# Designing a minibinder against a CheW-like domain

A glutamate on a target loop stands out at this site, a negative charge just ahead of a stretch rich in proline and hydrophobic residues. The target is a CheW-like domain-containing protein from Paenibacillaceae, possibly just one domain of it. The binder, a 69-residue minibinder, meets it with two helices and the loop between them. All structures and outcomes here come from a structural model, so they are plausible predictions that no experiment has checked.

Target sequence: MTAPQQIQQLVTFRIETEEFGLPIADVYEIIFVPAITPISQAPKSIVGVINLRGEVIPVVDLRIQFLKEPVKSKKQRIMITRFQERAIGLLVDEVKEVLRIDENSLEPVPDTLVTAQTAYMRAICKMDHRLIVLLHLEHLIDIMEMNSIIREIDHKEENVL

Starting binder: SEEERKLVEKLAKSLKEFGEKLKSKGYTNELIRRVLKMLLKIIVVDFKAQGLDIEELIKRFNEISKEYQ

The two are predicted to dock like this:
């Protein structure tokens, strides 16, 4: 296969009963969940930070981000993901597998359904009886950063500028 | 408000059209319901963050989802 610029492999993972995927290029490492250091006044979906070989990485609980109840799982993992120099750890219930996919099996979420809170859902993929939601890592990171900026603005007076 | 009603109508139309597109792509009714419900849940979060009323949106979603029972 010589077609350029196609999404060909996903790392899939589970949040409760739903399956999601990220392009394999976005996933740098999958680790057991270490002690997570809480962050005071962080957005609800930010569990805290971890120290990975000297790098401080924020950890997002995707159960909270997807409006699901937090539940501990023995299969929980953190997926270390990066977009450019921006990194987050994704706390998931289980990392499942690497799937090869055909771009034609992806159904993009229509632009008319894209909001600030839905932009991280890139496409829907059907594999036999499986539904896999392809995530857009950059948009997920943007939403986490936007939420932090909004909270900071709420604490500051409107002045300057 | 009138702008609020127009937004709900636009979203409801988009949800209906996406469901129909998924059906044409061979998605089962169960899968379509799951996709549309997931999108609705997140849109509701966005509505609540903006102080918008969600009742009409949920009503329209329930009407759409009946087609995939």
């Amino acid at each position: 296969m010589t077609a350029p610029q196609q999404i060909q492999q996903l790392v899939t993972f589970r949040i409760e009963t739903e399956e999601f995927g990220l392009p394999i290029a976005d996933v740098y490492e999958i680790i057991f969940v270490p002690a997570i250091t809480p962050i005071s006044q962080a957005p609800k979906s930010i569990v805290g930070v971890i120290n990975l070989r000297g790098e401080v990485i924020p950890v997002v609980d995707l159960r909270i981000q997807f409006l699901k109840e937090p539940v501990k799982s023995k299969k929980q993992r953190i997926m270390i993901t990066r977009f450019q120099e921006r990194a987050i750890g994704l706390l998931v219930d289980e990392v499942k597998e690497v799937l090869r996919i055909d771009e034609n099996s992806l159904e993009p979420v229509p632009d008319t359904l894209v909001t600030a809170q839905t932009a991280y859902m890139r496409a829907i993929c059907k594999m036999d009886h499986r539904l896999i939601v392809l995530l857009h890592l950059e948009h997920l990171i943007d939403i986490m950063e936007m939420n932090s900026i909004i909270r900071e603005i709420d604490h500051k007076e409107e002045n300057v500028l | 408000s009138e702008e609020e009603r127009k937004l709900v109508e636009k979203l409801a139309k988009s949800l209906k059209e996406f469901g129909e597109k998924l059906k044409s792509k061979g998605y089962t009714n169960e899968l379509i319901r799951r996709v549309l419900k997931m999108l609705l849940k997140i849109i509701v979060v966005d509505f609540k963050a903006q102080g918008l009323d969600i009742e009409e949106l949920i009503k329209r979603f329930n009407e759409i989802s009946k087609e995939y029972q």

Each mutant is made from and compared with the parent, the best design so far. Replacements are always in the binder.

## Mutant 1

Binder K25, in helix 1, lies against that glutamate, target E107. What happens with K to E at position 25?

The replacement is predicted to be deleterious, and the model finds no reliable binding pose. A negative charge placed beside E107 probably repels it.

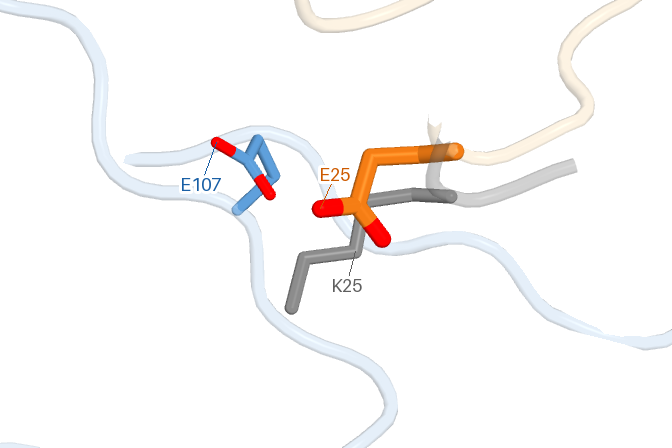
K to E at position 25 beside target E107, with the old side chain gray, the new one orange and target residues blue. Throughout, dashed lines are the polar contacts of just the one model drawn; only those that persist from model to model count as bonds in the text.

## Mutant 2

Binder F18, in helix 1, rests on target E107, P110 and L113. How does F to P at position 18 fare?

It ranks far worse, and its placement on the target is uncertain. Proline removes the aromatic ring and lacks the backbone NH that a helix needs, so both packing and fold may suffer.

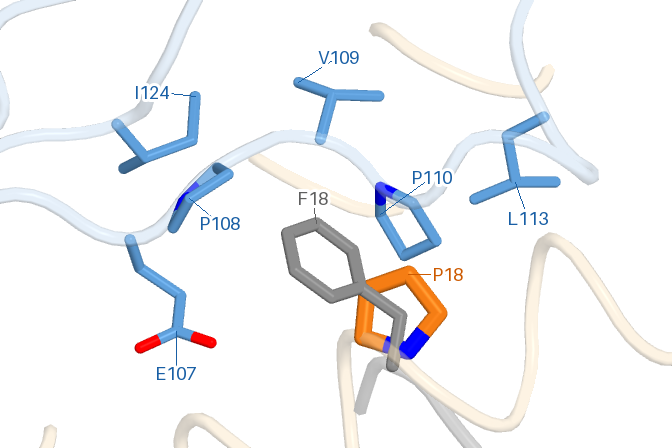
F to P at position 18, laid onto the parent's pose, near target E107, P110 and L113.

## Mutant 3

Binder F18 touches target E107, P110 and L113, while binder K25 touches E107. What follows from F to Y at position 18 together with K to Q at position 25?

The result is a large predicted loss, with no dependable pose. The pair adds a hydroxyl at a mostly nonpolar patch and removes a positive charge near E107. This mutant alone cannot separate those effects.

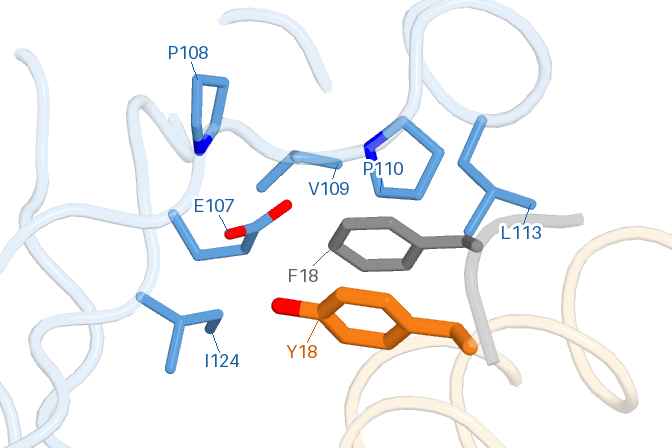
F to Y at position 18, with target E107, P110 and L113.

## Mutant 4

What does K to Q at position 25, the binder lysine beside target E107, do alone?

It comes out behind in the prediction, again without a trustworthy pose. Even a neutral side chain falls short, suggesting that the positive charge matters. The loss is smaller than in mutant 3, so tyrosine at position 18 probably added harm there.

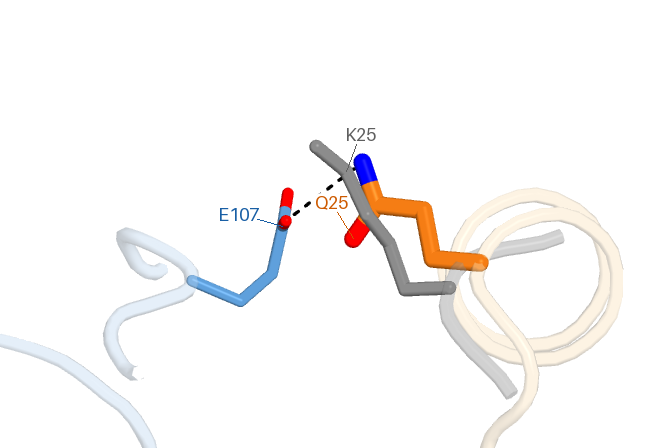
K to Q at position 25, next to target E107.

## Mutant 5

Binder K25 contacts target E107, and binder V45, in helix 2, contacts target L67. What comes of K to R at position 25 with V to K at position 45?

The pair is predicted to be beneficial, and this mutant becomes the parent. R25 stays against E107, forms a salt bridge with it and hydrogen-bonds to the backbone of target N104. K45 trades the L67 contact for a hydrogen bond to the backbone of target Q65. Arginine's broad charged tip suits a carboxylate, but either replacement could account for the gain.

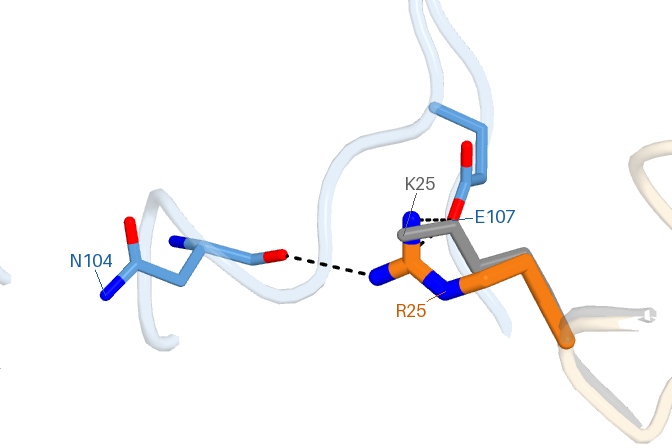
K to R at position 25, with target N104 and E107.

## Mutant 6

Binder L31, in helix 2, touches target K126. What is the effect of L to M at position 31?

This mutant ranks better and is the new parent. M31 keeps K126 and also reaches target H129 and L131. Elsewhere, binder Y27 gains contact with target C125 and L131, and binder M38 with target F20. The longer, unbranched methionine seems to let this region nestle more closely against the target's strands.

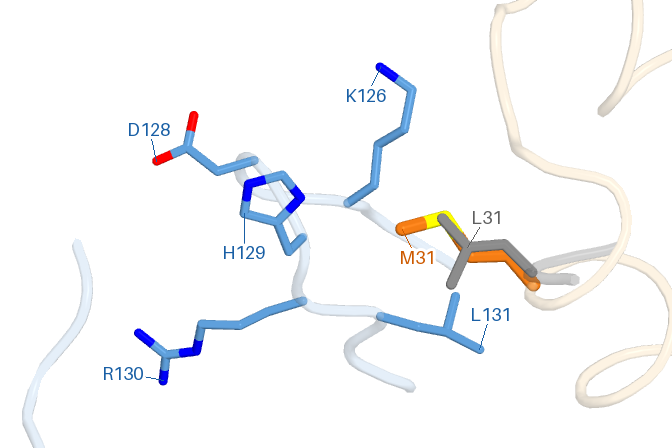
L to M at position 31, with target K126, H129 and L131.

## Mutant 7

Binder S14, in helix 1, hydrogen-bonds to target T112 and leans on L113. How does S to G at position 14 turn out?

It is expected to enhance affinity and is carried forward as the parent. G14 only grazes those residues, but binder F18 now meets target V109, and binder L39 meets target T118. Removing the side chain may let the binder settle closer, outweighing the lost hydrogen bond and glycine's poor helix propensity.

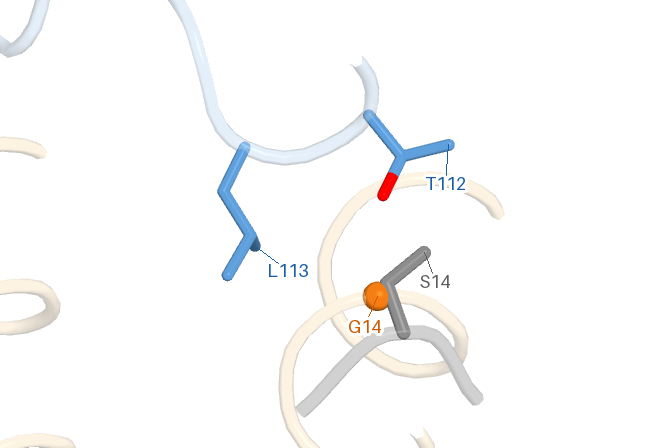
S to G at position 14, facing target T112 and L113.

## Mutant 8

Binder D46, in helix 2, sits against target Q117. What does D to Y at position 46 bring?

It brings a predicted loss. Y46 still touches Q117, so the contacts offer no clear explanation. The bulky ring finds no additional partner on this polar loop.

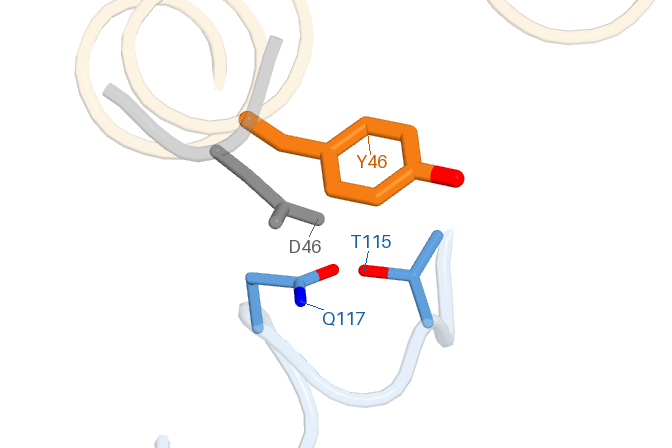
D to Y at position 46, near target T115 and Q117.

## Mutant 9

Binder L11, in helix 1, touches target L113. Binder Y27, in the loop, lies across target E107, I124, C125, K126 and L131, and hydrogen-bonds to the backbone of I124 and K126. What happens with L to H at position 11 and Y to F at position 27?

The mutant falls far behind in the prediction. H11 exchanges the L113 contact for a hydrogen bond to the backbone of target T112. F27 keeps most of the packing but loses C125 and the backbone hydrogen bonds, and binder K21 loses its salt bridge to E107. The missing hydroxyl is a plausible cause, though the polar histidine may share the blame.

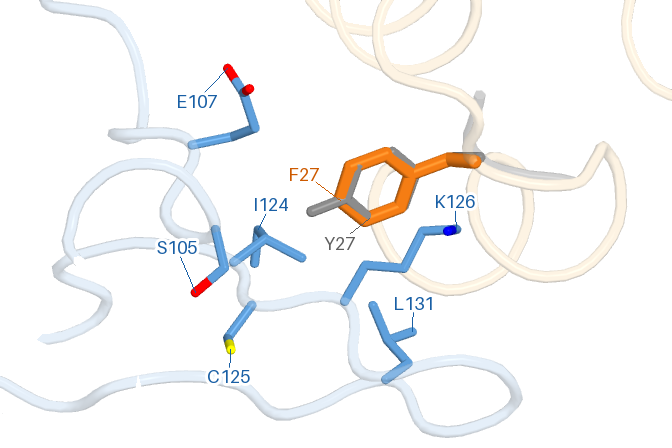
Y to F at position 27, with target E107, I124, C125, K126 and L131.

## Mutant 10

In helix 1, binder K10 touches target T112 and binder L11 touches target L113. How do K to F at position 10 and L to P at position 11 fare together?

They are predicted to be deleterious. F10 retains T112, but P11 hardly reaches L113, and binder L39 parts from target T118. Proline may distort the helix while giving up hydrophobic contact, although its effect is not isolated.

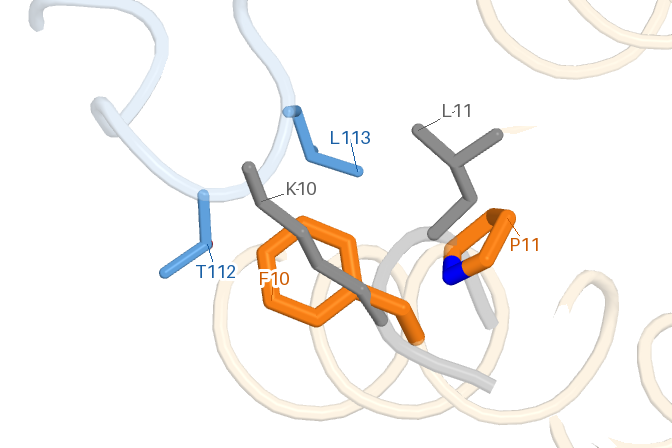
K to F at position 10 and L to P at position 11, with target T112 and L113.

## Mutant 11

Binder F18 now nests among target P108, V109, P110, L113 and I124. What is the result of F to R at position 18?

The replacement is expected to reduce affinity sharply, and no convincing pose emerges. Although target E107 is nearby, this pocket is hydrophobic, and burying a charge in it is probably costly.

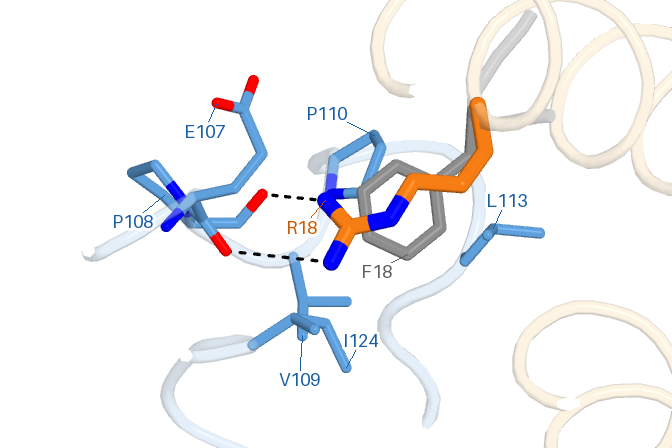
F to R at position 18, among target P108, V109, P110, L113 and I124.

## Mutant 12

Binder K21, in helix 1, forms a salt bridge with target E107, while binder A49, in helix 2, has no lasting target contact. What about K to H at position 21 plus A to E at position 49?

The combination is predicted to be neutral, and the parent stays. H21 hydrogen-bonds to E107, E49 remains off the interface, and binder Y27 loses its hydrogen bond to the backbone of target I124. A polar partner at position 21 may suffice while R25 supplies the charge.

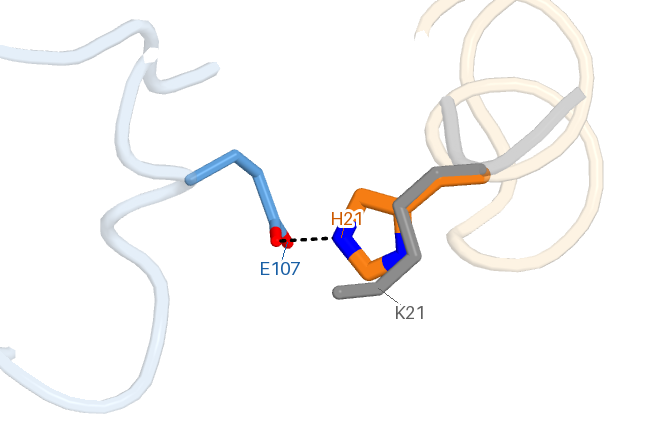
K to H at position 21, beside target E107.

## Mutant 13

Binder M31 touches target K126, H129 and L131. What does M to L at position 31, restoring the starting residue, do?

The predicted loss is large. L31 reaches only K126, binder Y27 loses target C125 and L131, and binder M38 loses target F20. The contacts gained in mutant 6 vanish, supporting the idea that methionine's reach helps seat its neighbours.

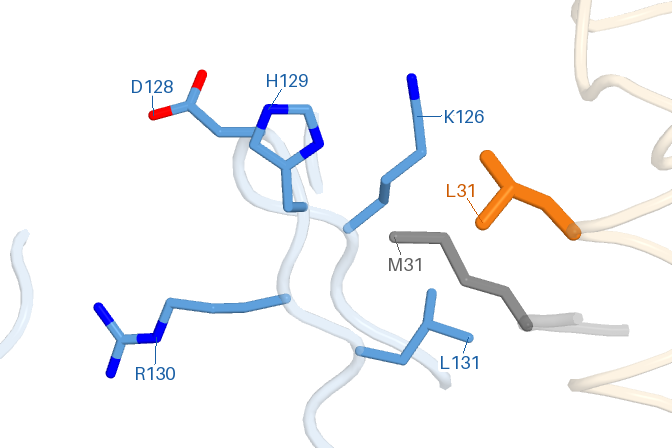
M to L at position 31, with target K126, H129 and L131.

## Mutant 14

Binder Y27 spans target E107, I124 through K126, and L131, with hydrogen bonds to the target backbone. How does Y to M at position 27 compare?

It ranks worse. M27 touches only I124 and K126 and lacks those hydrogen bonds. Binder K21 now lies against E107, while R25 loses its packing there and hydrogen-bonds to the backbone of target N104. As in mutant 9, the hydroxyl is gone, which suggests that hydrophobic bulk alone is not enough here.

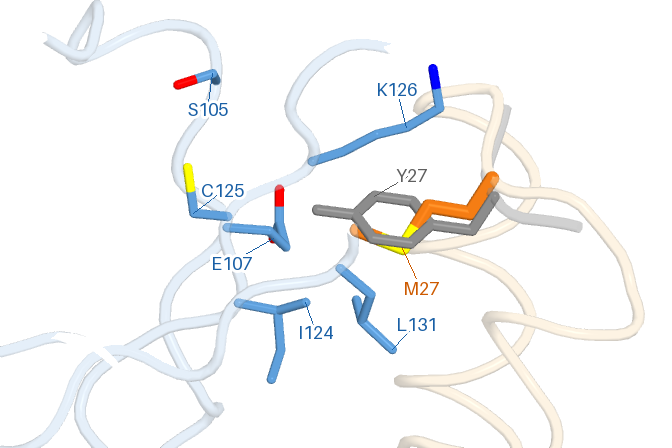
Y to M at position 27, with target E107, I124, K126 and L131.

## Mutant 15

Binder G14 just brushes target T112 and L113. What follows from G to L at position 14?

The mutant comes out behind in the prediction. L14 packs against both residues, but binder K10 loses T112, M31 loses target L131, and M38 loses target E18. Leucine may prop the binder away from the surface, consistent with glycine also outranking serine.

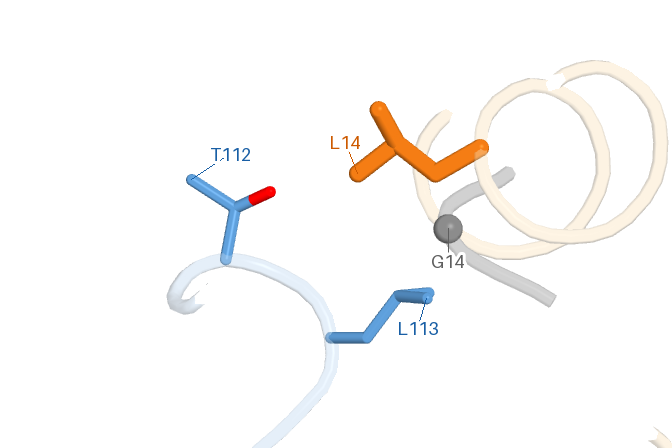
G to L at position 14, facing target T112 and L113.

## Mutant 16

Binder A49 makes no consistent contact with the target. What does A to E at position 49 do by itself?

The ranking is essentially unchanged, so the parent is kept. E49 also stays clear of the target. This suggests that the histidine in mutant 12 was roughly neutral too.

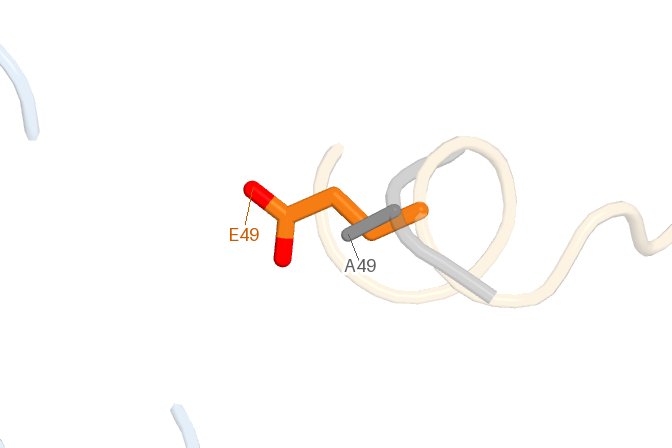
A to E at position 49, with no target residue close enough to draw.

## Mutant 17

Binder Q50, in helix 2, likewise has no stable target partner. What is the effect of Q to K at position 50?

It is predicted to be neutral and is not carried forward. K50 finds no partner either. Binder K21 loses its salt bridge to target E107, a distant change that the contacts do not explain.

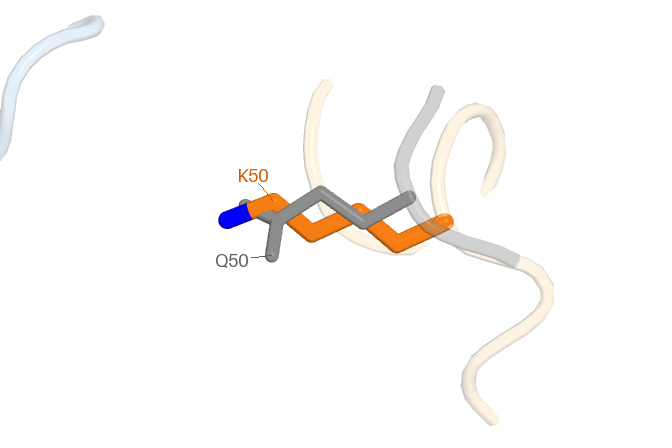
Q to K at position 50, with no target residue near enough to show.

## Mutant 18

In helix 2, binder L39 touches target T118 and M121, and binder D46 touches target Q117. How do L to F at position 39 and D to G at position 46 turn out?

The mutant comes out about level in the prediction, leaving the parent in place. F39 adds target V109 and L113 to its contacts, G46 nearly loses Q117, and binder I42 loses target Y120. Extra packing may offset the losses, or both replacements may matter little.

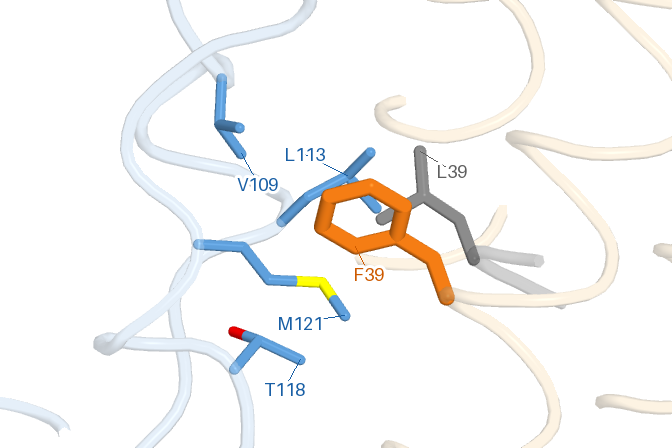
L to F at position 39, with target V109, L113, T118 and M121.

## Mutant 19

Binder R25 lies against target E107 and forms a salt bridge with it. What happens with R to Y at position 25?

The replacement is predicted to be deleterious. Y25 preserves the packing but cannot make the salt bridge. Together with the glutamate and glutamine results, this points to a preference for positive charge.

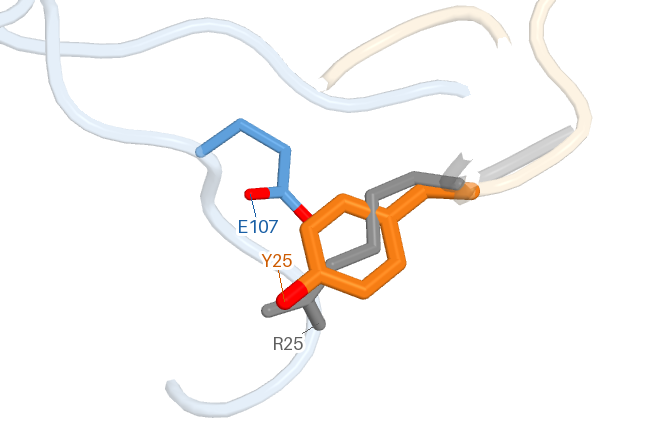
R to Y at position 25, beside target E107.

## The final design

Mutant 7 is the best overall, ranking far better than the start, and the model is confident of its interface. It carries S to G at position 14, K to R at position 25, L to M at position 31 and V to K at position 45. The backbone hydrogen bonds that R25 and K45 made in mutant 5 are absent from its predicted interface.

Final binder: SEEERKLVEKLAKGLKEFGEKLKSRGYTNEMIRRVLKMLLKIIVKDFKAQGLDIEELIKRFNEISKEYQ

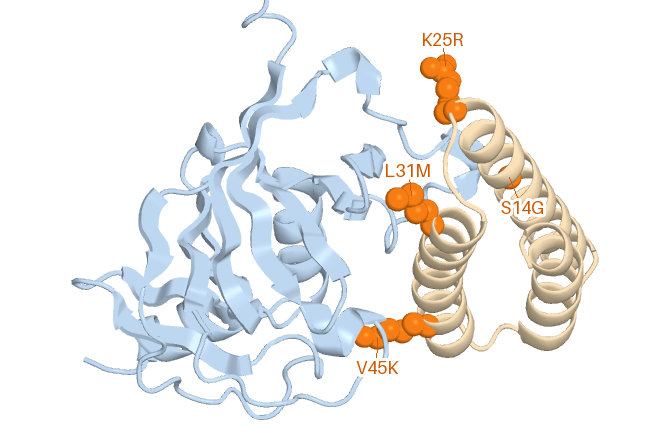
The final complex, with the target pale blue, the binder pale orange and the side chains that differ from the start as orange spheres.

## What this target wants from a binder

In helix 1, the predictions favor phenylalanine at position 18, filling the hydrophobic pocket around target V109, P110, L113 and I124. They favor glycine at position 14, where the helix passes T112 and L113, and a positive charge at position 25, facing E107. Position 21 accepts lysine or histidine.

Against the target's strands, they favor tyrosine at position 27, which combines ring packing with hydrogen bonds to the backbone, and methionine at position 31, which reaches H129 and L131. Binder V35, M38, L39 and I42 extend the hydrophobic surface over target I124, M121 and F66, and binder R34 pairs with target E18. Of these five positions, only 39 was varied. Positions 49 and 50 lie off the interface and tolerate the charges tried.

The predictions argue against proline, arginine and probably tyrosine at position 18, bulk at 14, acidic or neutral side chains at 25, methionine at 27, leucine at 31 and tyrosine at 46. Histidine or proline at 11 and phenylalanine at 10 or 27 also call for caution, though each appears only in a double replacement.